# Substitutions in a minibinder against a *Rhizophagus irregularis* protein

The target was a ubiquitin-like domain-containing protein from *Rhizophagus irregularis*, and the binder had 82 residues.

Target sequence: MKITFTTESAEVHELEVDSQMELENIKALIETMTGIAPADQILFHHEQELTDPKKTLEQYGVIQDDILFLKKSPSSSQPSSTAAEHISQFVLSRPDLMQQLLQVSYLKDFCQLLNELNT

Starting design: SNLPPSFANLSYEDQILILEFLLMLNRILARRARRAGNRRILRRARRRAREILLYILAVRAQRDGDMRNYRIFRRQIRRMEQ

Backbone model:
């Protein structure tokens, strides 16, 4: 099922979802597209706020090509931190997992894109 | 596949730990790409974050015996890998 959501800044996003996905998982997907934490997301369907994290889009009556409206509540600031700091902390805390981590293509892609961004 | 076959040999908690770490790295990359105005890297980091999130949700569902949600998340992963 494809849905559209629009933001207060008039950005438009399309998201492919399953109608039986619960609202909490929809908000997590929206975070990957917007950077807005789920706790800061206020979603509306036909001017009714979607509030129950365990209800599905189907239970809210959301259908194919429906439009949701996304508002952002005041966000808490996150401290700025670097990828290098997070990598170092992971290595110190779980060195036993490094062999598996190094085999995951997501890490290789991240390193390549970060290097490209810095040049 | 983006995950090696040996990944499934890890405990569910270790799978989630690795995936959450990778998700966080891609969120950092997306924020930096947005600040730099690099839309190509931004879109790629956001797509990777969405893929990784779906894997996390699938592993959690499998760990919890929630096969209904597990099948939903696995279907979404297959759609993204096309």
């Amino acid at each position: 099922m494809k849905i559209t959501f629009t933001t207060e800044s008039a950005e438009v996003h399309e998201l492919e979802v399953d109608s039986q996905m619960e609202l909490e998982n929809i908000k997590a997907l929206i975070e990957t597209m917007t950077g807005i934490a789920p706790a800061d997301q206020i979603l509306f369907h036909h001017e009714q706020e979607l509030t129950d994290p365990k209800k599905t889009l189907e239970q809210y009556g959301v259908i194919q090509d429906d439009i949701l409206f996304l508002k952002k509540s005041p966000s808490s600031s996150q401290p700025s931190s670097t990828a290098a700091e997070h990598i170092s902390q992971f290595v110190l805390s779980r060195p036993d997992l490094m062999q598996q981590l190094l085999q995951v293509s997501y890490l290789k892609d991240f390193c390549q894109l970060l290097n490209e961004l810095n040049t | 596949s983006n995950l090696p076959p040996s990944f499934a040999n890890l405990s569910y908690e270790d799978q989630i730990l690795i995936l959450e770490f990778l998700l966080m790295l891609n969120r950092i990359l997306a924020r930096r790409a947005r600040r730099a105005g690099n839309r190509r890297i931004l879109r790629r980091a956001r797509r990777r974050a969405r893929e990784i999130l779906l894997y996390i949700l699938a592993v959690r569902a499998q760990r919890d015996g929630d096969m209904r949600n597990y099948r939903i998340f696995r279907r979404q992963i297959r759609r993204m890998e096309q």

The binder's N-terminus and helix 2 lay against the target's C-terminal helices, around F90, L101, Y106 and F110. Helix 3 reached both that region and the target's N25 to M33, while helix 4 met its E16 to M21. All structures and effects on binding described here came from computation, not experiment.

## L17V/I18V/L25Q/I72M

Binder L17 touched the target's F90 and R94, I18 its L97, L25 its A83, I87 and F110, and I72 its D18, Q20 and M21. Predicted binding strength was far lower than for the starting design. No reliable pose emerged. Trimming nonpolar side chains and placing glutamine in a hydrophobic patch may both have contributed.

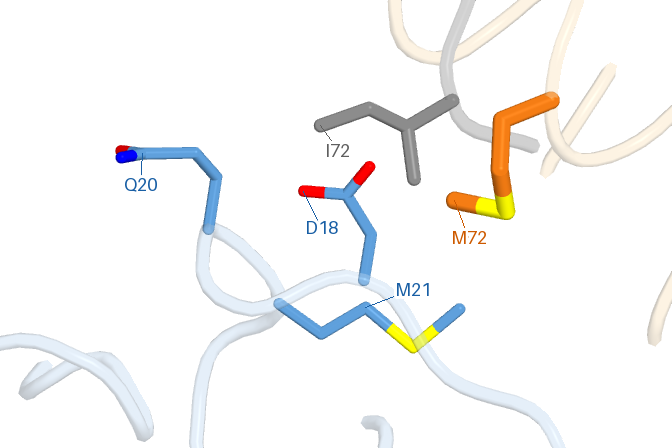
I72M near target D18, Q20 and M21, with the old side chain gray, the new one orange and target residues blue. Only one of the repeated predictions is pictured each time, with dashes for its possible hydrogen bonds; only those that persist from model to model count as bonds in the text.

## L22F

Binder L22 nestled among the target's L101, V104, Y106 and L107. The computed outcome was no real change in binding. Phenylalanine kept the same partners, suggesting room for either hydrophobic side chain. The substitution was not retained.

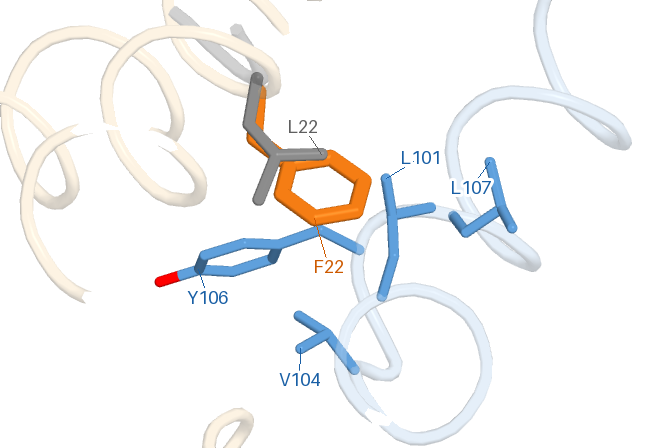
L22F among target L101, V104, Y106 and L107.

## R50K

Binder R50 rested against the target's L29. With lysine in place, the target was predicted to be engaged as well as by the running best. Lysine preserved that contact and hydrogen-bonded to the backbone of target E16, without evident benefit. Arginine stayed.

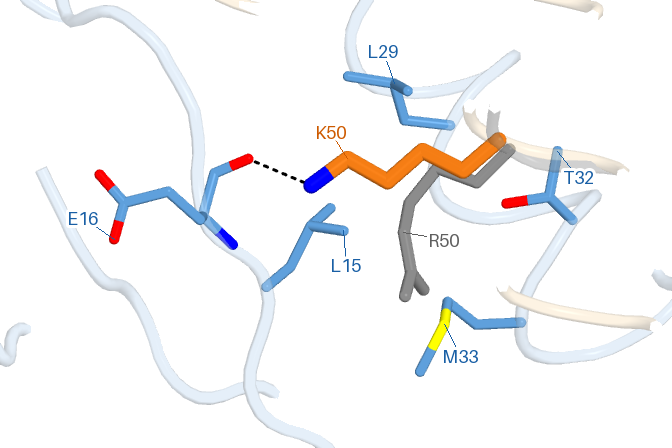
R50K with target L15, E16, L29, T32 and M33.

## L57Q

Binder L57 lay against the target's N25. Modelled binding strength fell below that of the running best. Glutamine only grazed N25, so this site probably preferred nonpolar packing despite its polar partner. Leucine stayed.

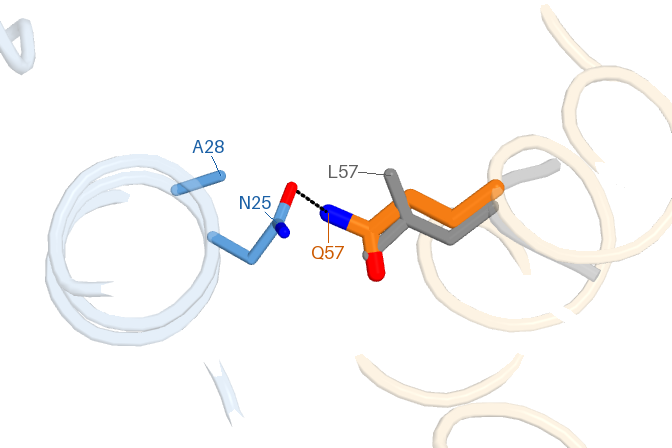
L57Q beside target N25 and A28.

## R75N

Binder R75 formed a salt bridge with the target's D18. The predicted outcome was essentially unchanged binding. Asparagine made no lasting contact, implying that the bridge contributed little, as is common for exposed ion pairs. The variant was set aside.

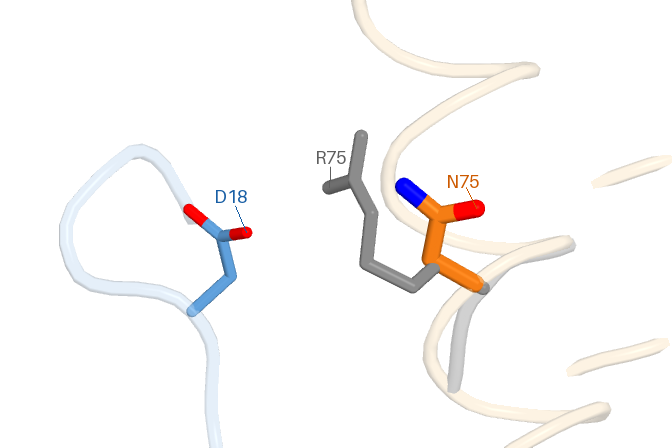
R75N near target D18.

## L10V/R44W/F73H/Q76M

Binder L10 touched the target's Q100, R44 its D109 (by a salt bridge) and L113, and F73 its M21 and N25. Binder Q76 met target V17 and M21 and hydrogen-bonded to the E16 backbone. The variant engaged the target as well as the running best in the model. Tryptophan lay against target Y106, D109 and L113, histidine lost M21, and methionine gave up the hydrogen bond but reached D18. Gains and losses may have cancelled, and none of the substitutions was kept.

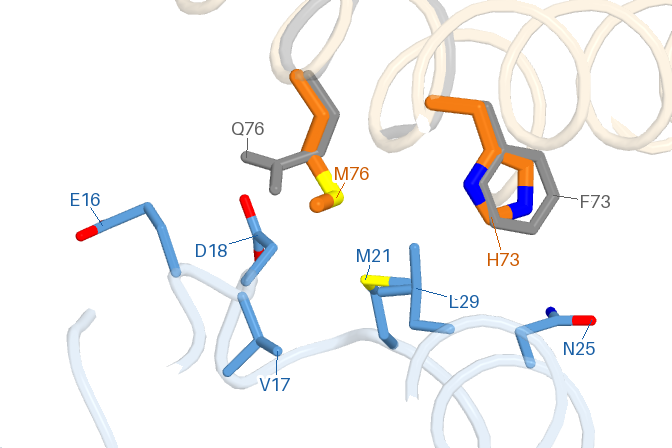
Q76M and F73H with target E16, V17, D18, M21, N25 and L29.

## Y55T

Binder Y55 merely brushed the target's Y106. Predicted binding strength was level with the running best. Threonine had no persistent partner, suggesting that the ring had added little. The starting design remained the running best.

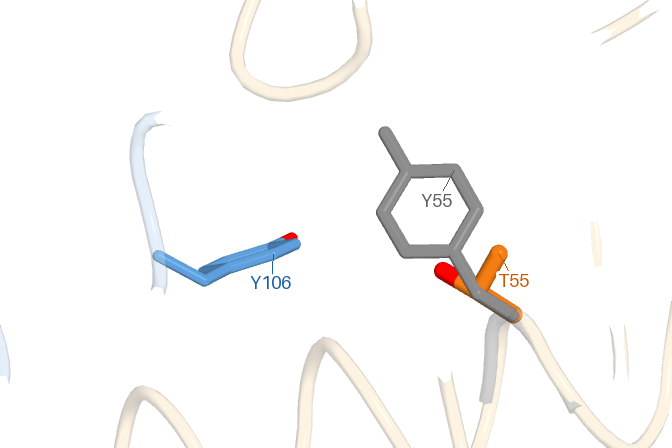
Y55T near target Y106.

## N26Y

Binder N26 made only glancing contact with the target's F110. The computed outcome was a gain in binding. Tyrosine lay against target Y106 and F110 and hydrogen-bonded to their backbones. Its ring probably filled underused space while its hydroxyl anchored it. This variant became the running best.

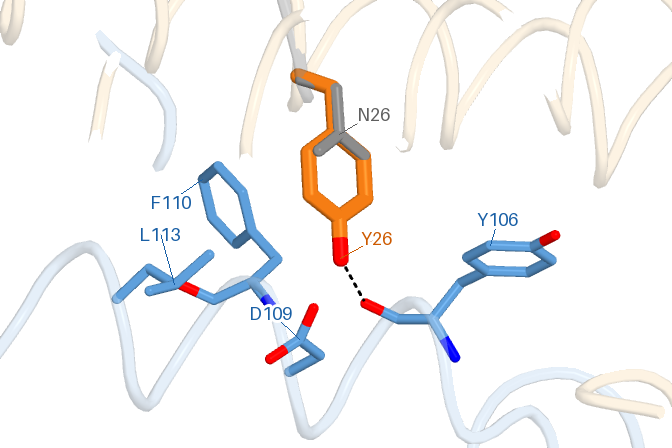
N26Y with target Y106, D109, F110 and L113.

## L17A

Binder L17 leaned on the target's F90 and R94. With alanine in place, predicted engagement was better than for the running best. Alanine only skimmed target F90, R94 and L97. Relief of crowding was possible, though the contacts did not explain the gain. L17A was carried forward with N26Y.

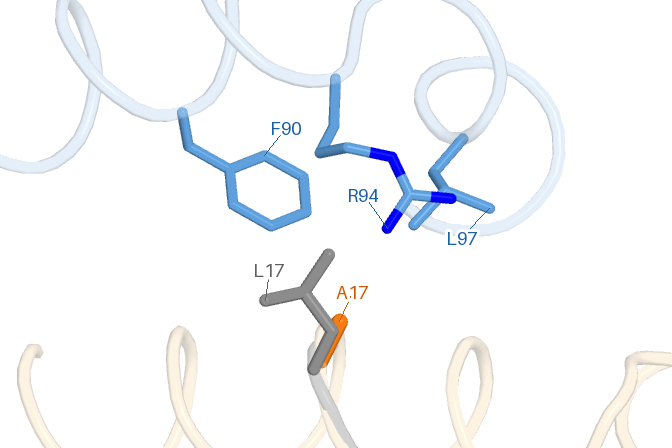
L17A beside target F90, R94 and L97.

## N2Q/A49P/L57D/R68V

Binder N2 now grazed the target's S105, A49 touched its T32, L57 met its N25, and R68 hydrogen-bonded to its Q20 backbone. Modelled binding strength dropped far below that of the running best. Glutamine bonded to S105, but aspartate scarcely reached the target and valine lost contact. Proline may have distorted helix 3, whose L53 and L54 also lost packing, and aspartate echoed the polar L57Q. No single cause was isolated, and the variant was dropped.

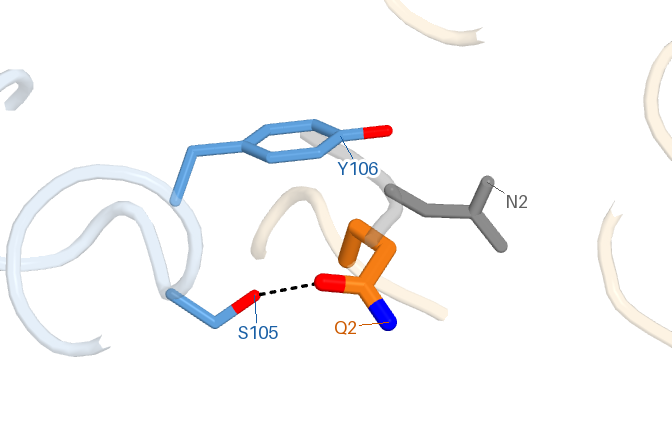
N2Q beside target S105 and Y106.

## Y26N

Binder Y26 lay against the target's Y106 and F110, hydrogen-bonding to their backbones and to D109. The predicted outcome of this reversion was a loss of binding. Asparagine again only brushed F110, supporting the value of tyrosine even with A17 present. Y26 stayed.

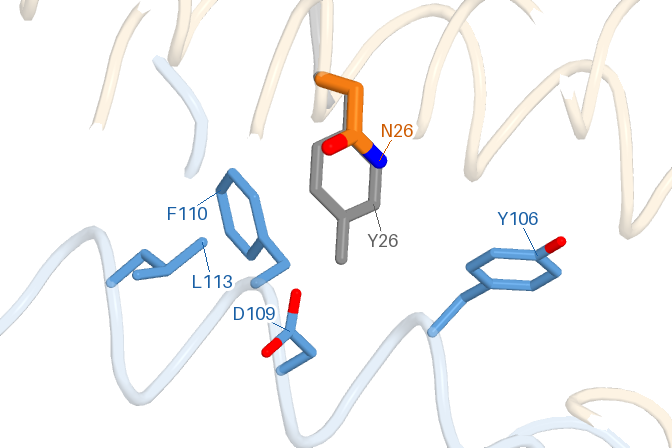
Y26N with target Y106, D109, F110 and L113.

## I28R

Binder I28 touched the target's A83 and H86. With arginine in place, modelled engagement matched the running best. Arginine just grazed target A84, and binder F21 and M24 also left H86. New contacts from binder L3, S6 and A17 may have compensated. The variant was not adopted.

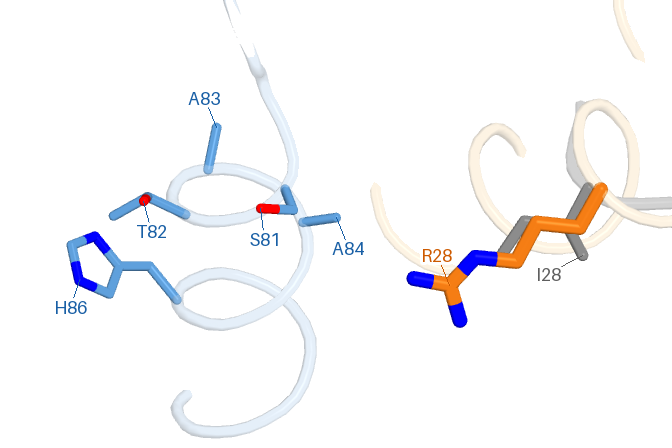
I28R near target S81, T82, A83, A84 and H86.

## I28R/R46Q/R48L/Y55E

Binder I28 touched the target's A83 and H86, while R46 lay against its M33 and hydrogen-bonded to that backbone. Binder R48 and Y55 both met target Y106, and R48 also paired with D109. Predicted binding strength was higher than for the running best.

Glutamine preserved the M33 interactions, and leucine kept Y106 without the salt bridge. R28 and E55 made only faint contacts. Leucine may have suited the aromatic ring better, but the gain could not be assigned, and I28R alone had been neutral. All four were carried forward.

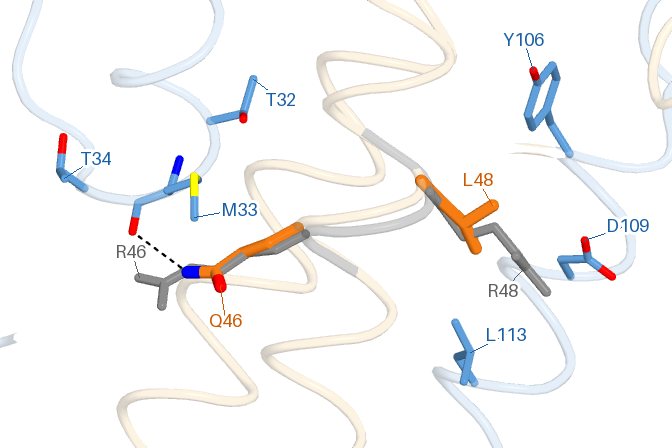
R46Q and R48L with target T32, M33, T34, Y106, D109 and L113.

## Q76N

Binder Q76 hydrogen-bonded to the backbones of the target's E16 and D18 and touched its V17 and M21. The computed outcome was a large loss of binding. The shorter asparagine only grazed target E16 and L29, and helix 3 changed partners, with binder Q46 leaving M33. That wider rearrangement may have mattered more than the missing hydrogen bonds. Glutamine stayed.

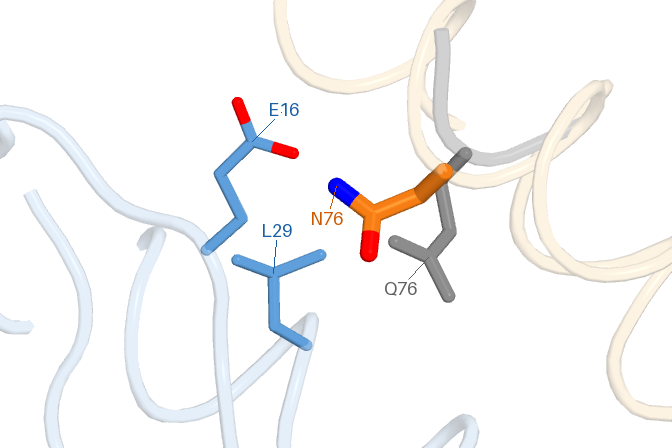
Q76N near target E16 and L29, with the old binder superimposed on the new pose.

## Y26F/L29K/E55A/Q76Y

Binder Y26 was anchored at the target's Y106 and F110, and L29 sat among its F110, L113 and L114. Binder E55 skimmed target Y106, while Q76 bonded to the E16 and D18 backbones. Predicted engagement was far worse than for the running best, and the pose shifted.

Phenylalanine kept only target F110, lysine and alanine had no stable partners, and Y76 met target E16 and L29. Removing a hydroxyl and bringing charge to a hydrophobic patch were plausible but unseparated causes. The variant was dropped.

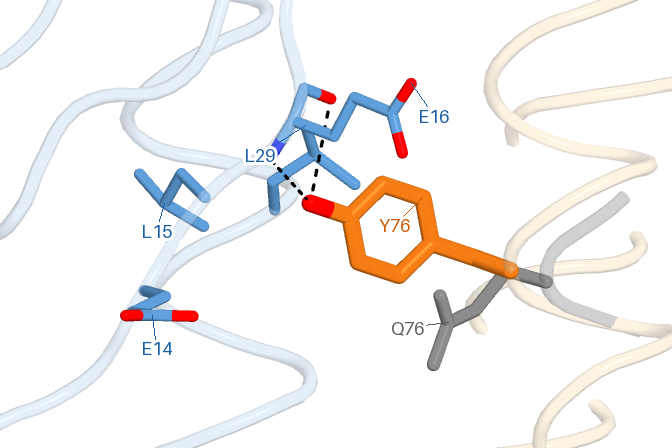
Q76Y near target E14, L15, E16 and L29, with the old binder overlaid on the new pose.

## L3I/S6Y/L10I/F21M

Binder L3 touched the target's V104 and Y106, S6 hydrogen-bonded to its Q100, and L10 met its L97 and Q100. Binder F21 sat among target S88, V91, L92 and L101. Modelled binding strength was far lower than for the running best.

I3 lost contact, Y6 moved to target Q103, I10 kept its partners, and M21 met target F90 and L101. Binder N2 also lost its backbone pairing with target S105. A loosened N-terminus and the missing ring may have shared the blame. None was kept.

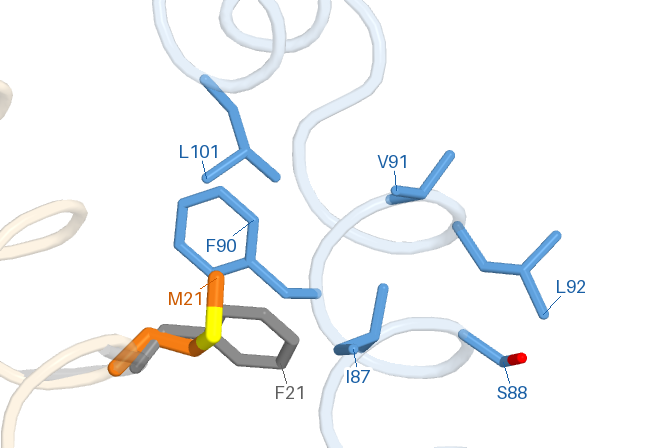
F21M among target I87, S88, F90, V91, L92 and L101.

## Q76G

Binder Q76 still met the target's V17 and M21 and its E16 and D18 backbone. The predicted outcome was no real change in binding. Glycine made no steady contact, so the glutamine's interactions appeared dispensable, and their loss alone could not explain Q76N. The running best was unchanged.

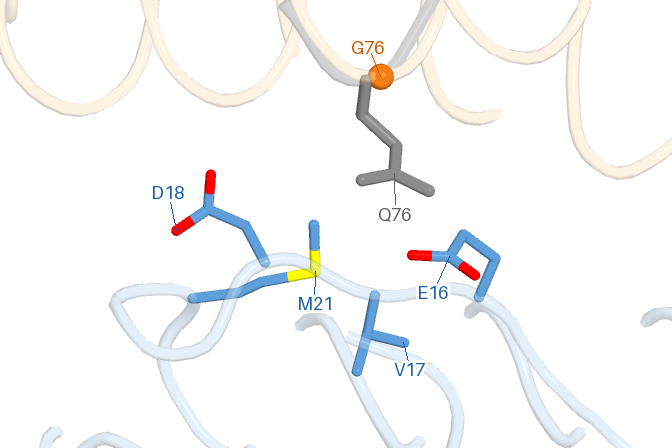
Q76G near target E16, V17, D18 and M21.

## L57M

Binder L57 rested on the target's N25. With methionine in place, computed engagement equalled that of the running best. Methionine maintained the contact that glutamine and aspartate had weakened, consistent with a nonpolar preference. Leucine was retained.

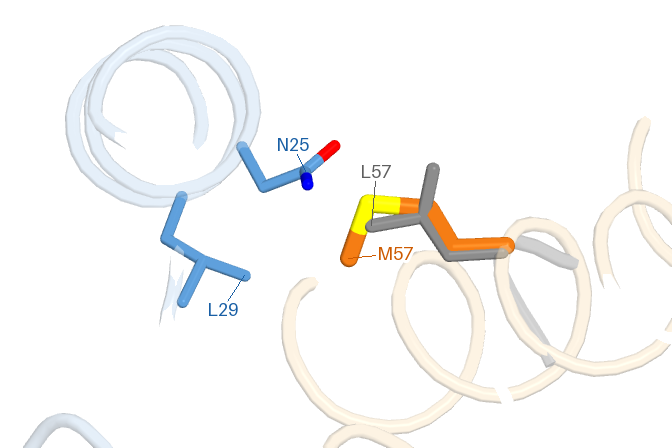
L57M beside target N25 and L29.

## R50V

Binder R50 now stretched across the target's L29, T32 and M33. Predicted binding strength was level with the running best. Valine touched only T32, suggesting that neither length nor charge was essential here. The substitution was not adopted.

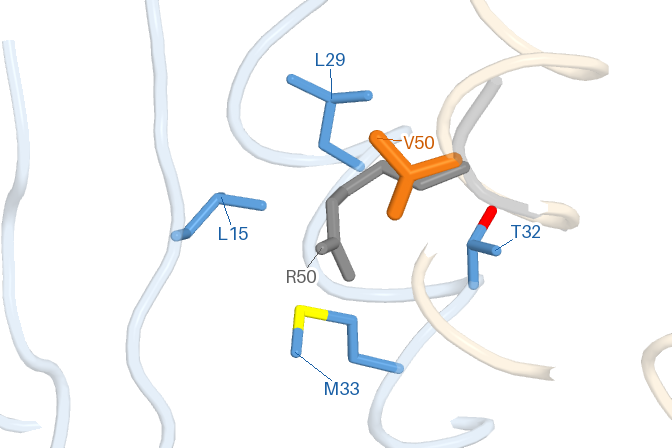
R50V with target L15, L29, T32 and M33.

## The final design

The best design carried L17A/N26Y/I28R/R46Q/R48L/Y55E. It was predicted to bind far better than the starting design, with a confidently modelled interface.

Final sequence: SNLPPSFANLSYEDQIAILEFLLMLYRRLARRARRAGNRRILRRAQRLAREILLEILAVRAQRDGDMRNYRIFRRQIRRMEQ

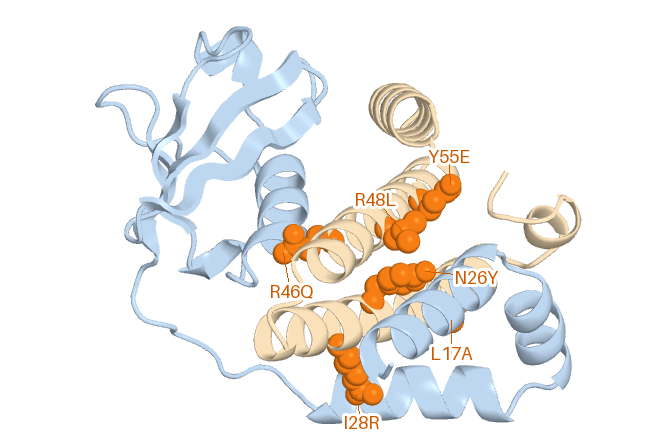
The final complex, with the target pale blue, the binder pale orange and side chains that differ from the start as orange spheres.

## What the target wants

The predictions favored a hydrophobic face on binder helix 2, with F21, L22, L25 and L29 covering the target from V91 to L114. Position 22 accepted leucine or phenylalanine, while the others were changed only in groups that fared poorly. The clearest preference was tyrosine at binder position 26, combining packing against target Y106 and F110 with backbone hydrogen bonds. Alanine was favored over leucine at 17, and leucine or methionine over glutamine at 57. R28, Q46, L48 and E55 helped as a set.

Binder positions 50 and 75 tolerated the changes tried, and the salt bridges from 44, 48 and 75 appeared expendable. The predictions argued against asparagine at 26 or 76. On weaker evidence from grouped substitutions, they also discouraged polar residues at 25 or 29, proline in helix 3, and disturbing the N-terminal contacts with target V104 to Y106.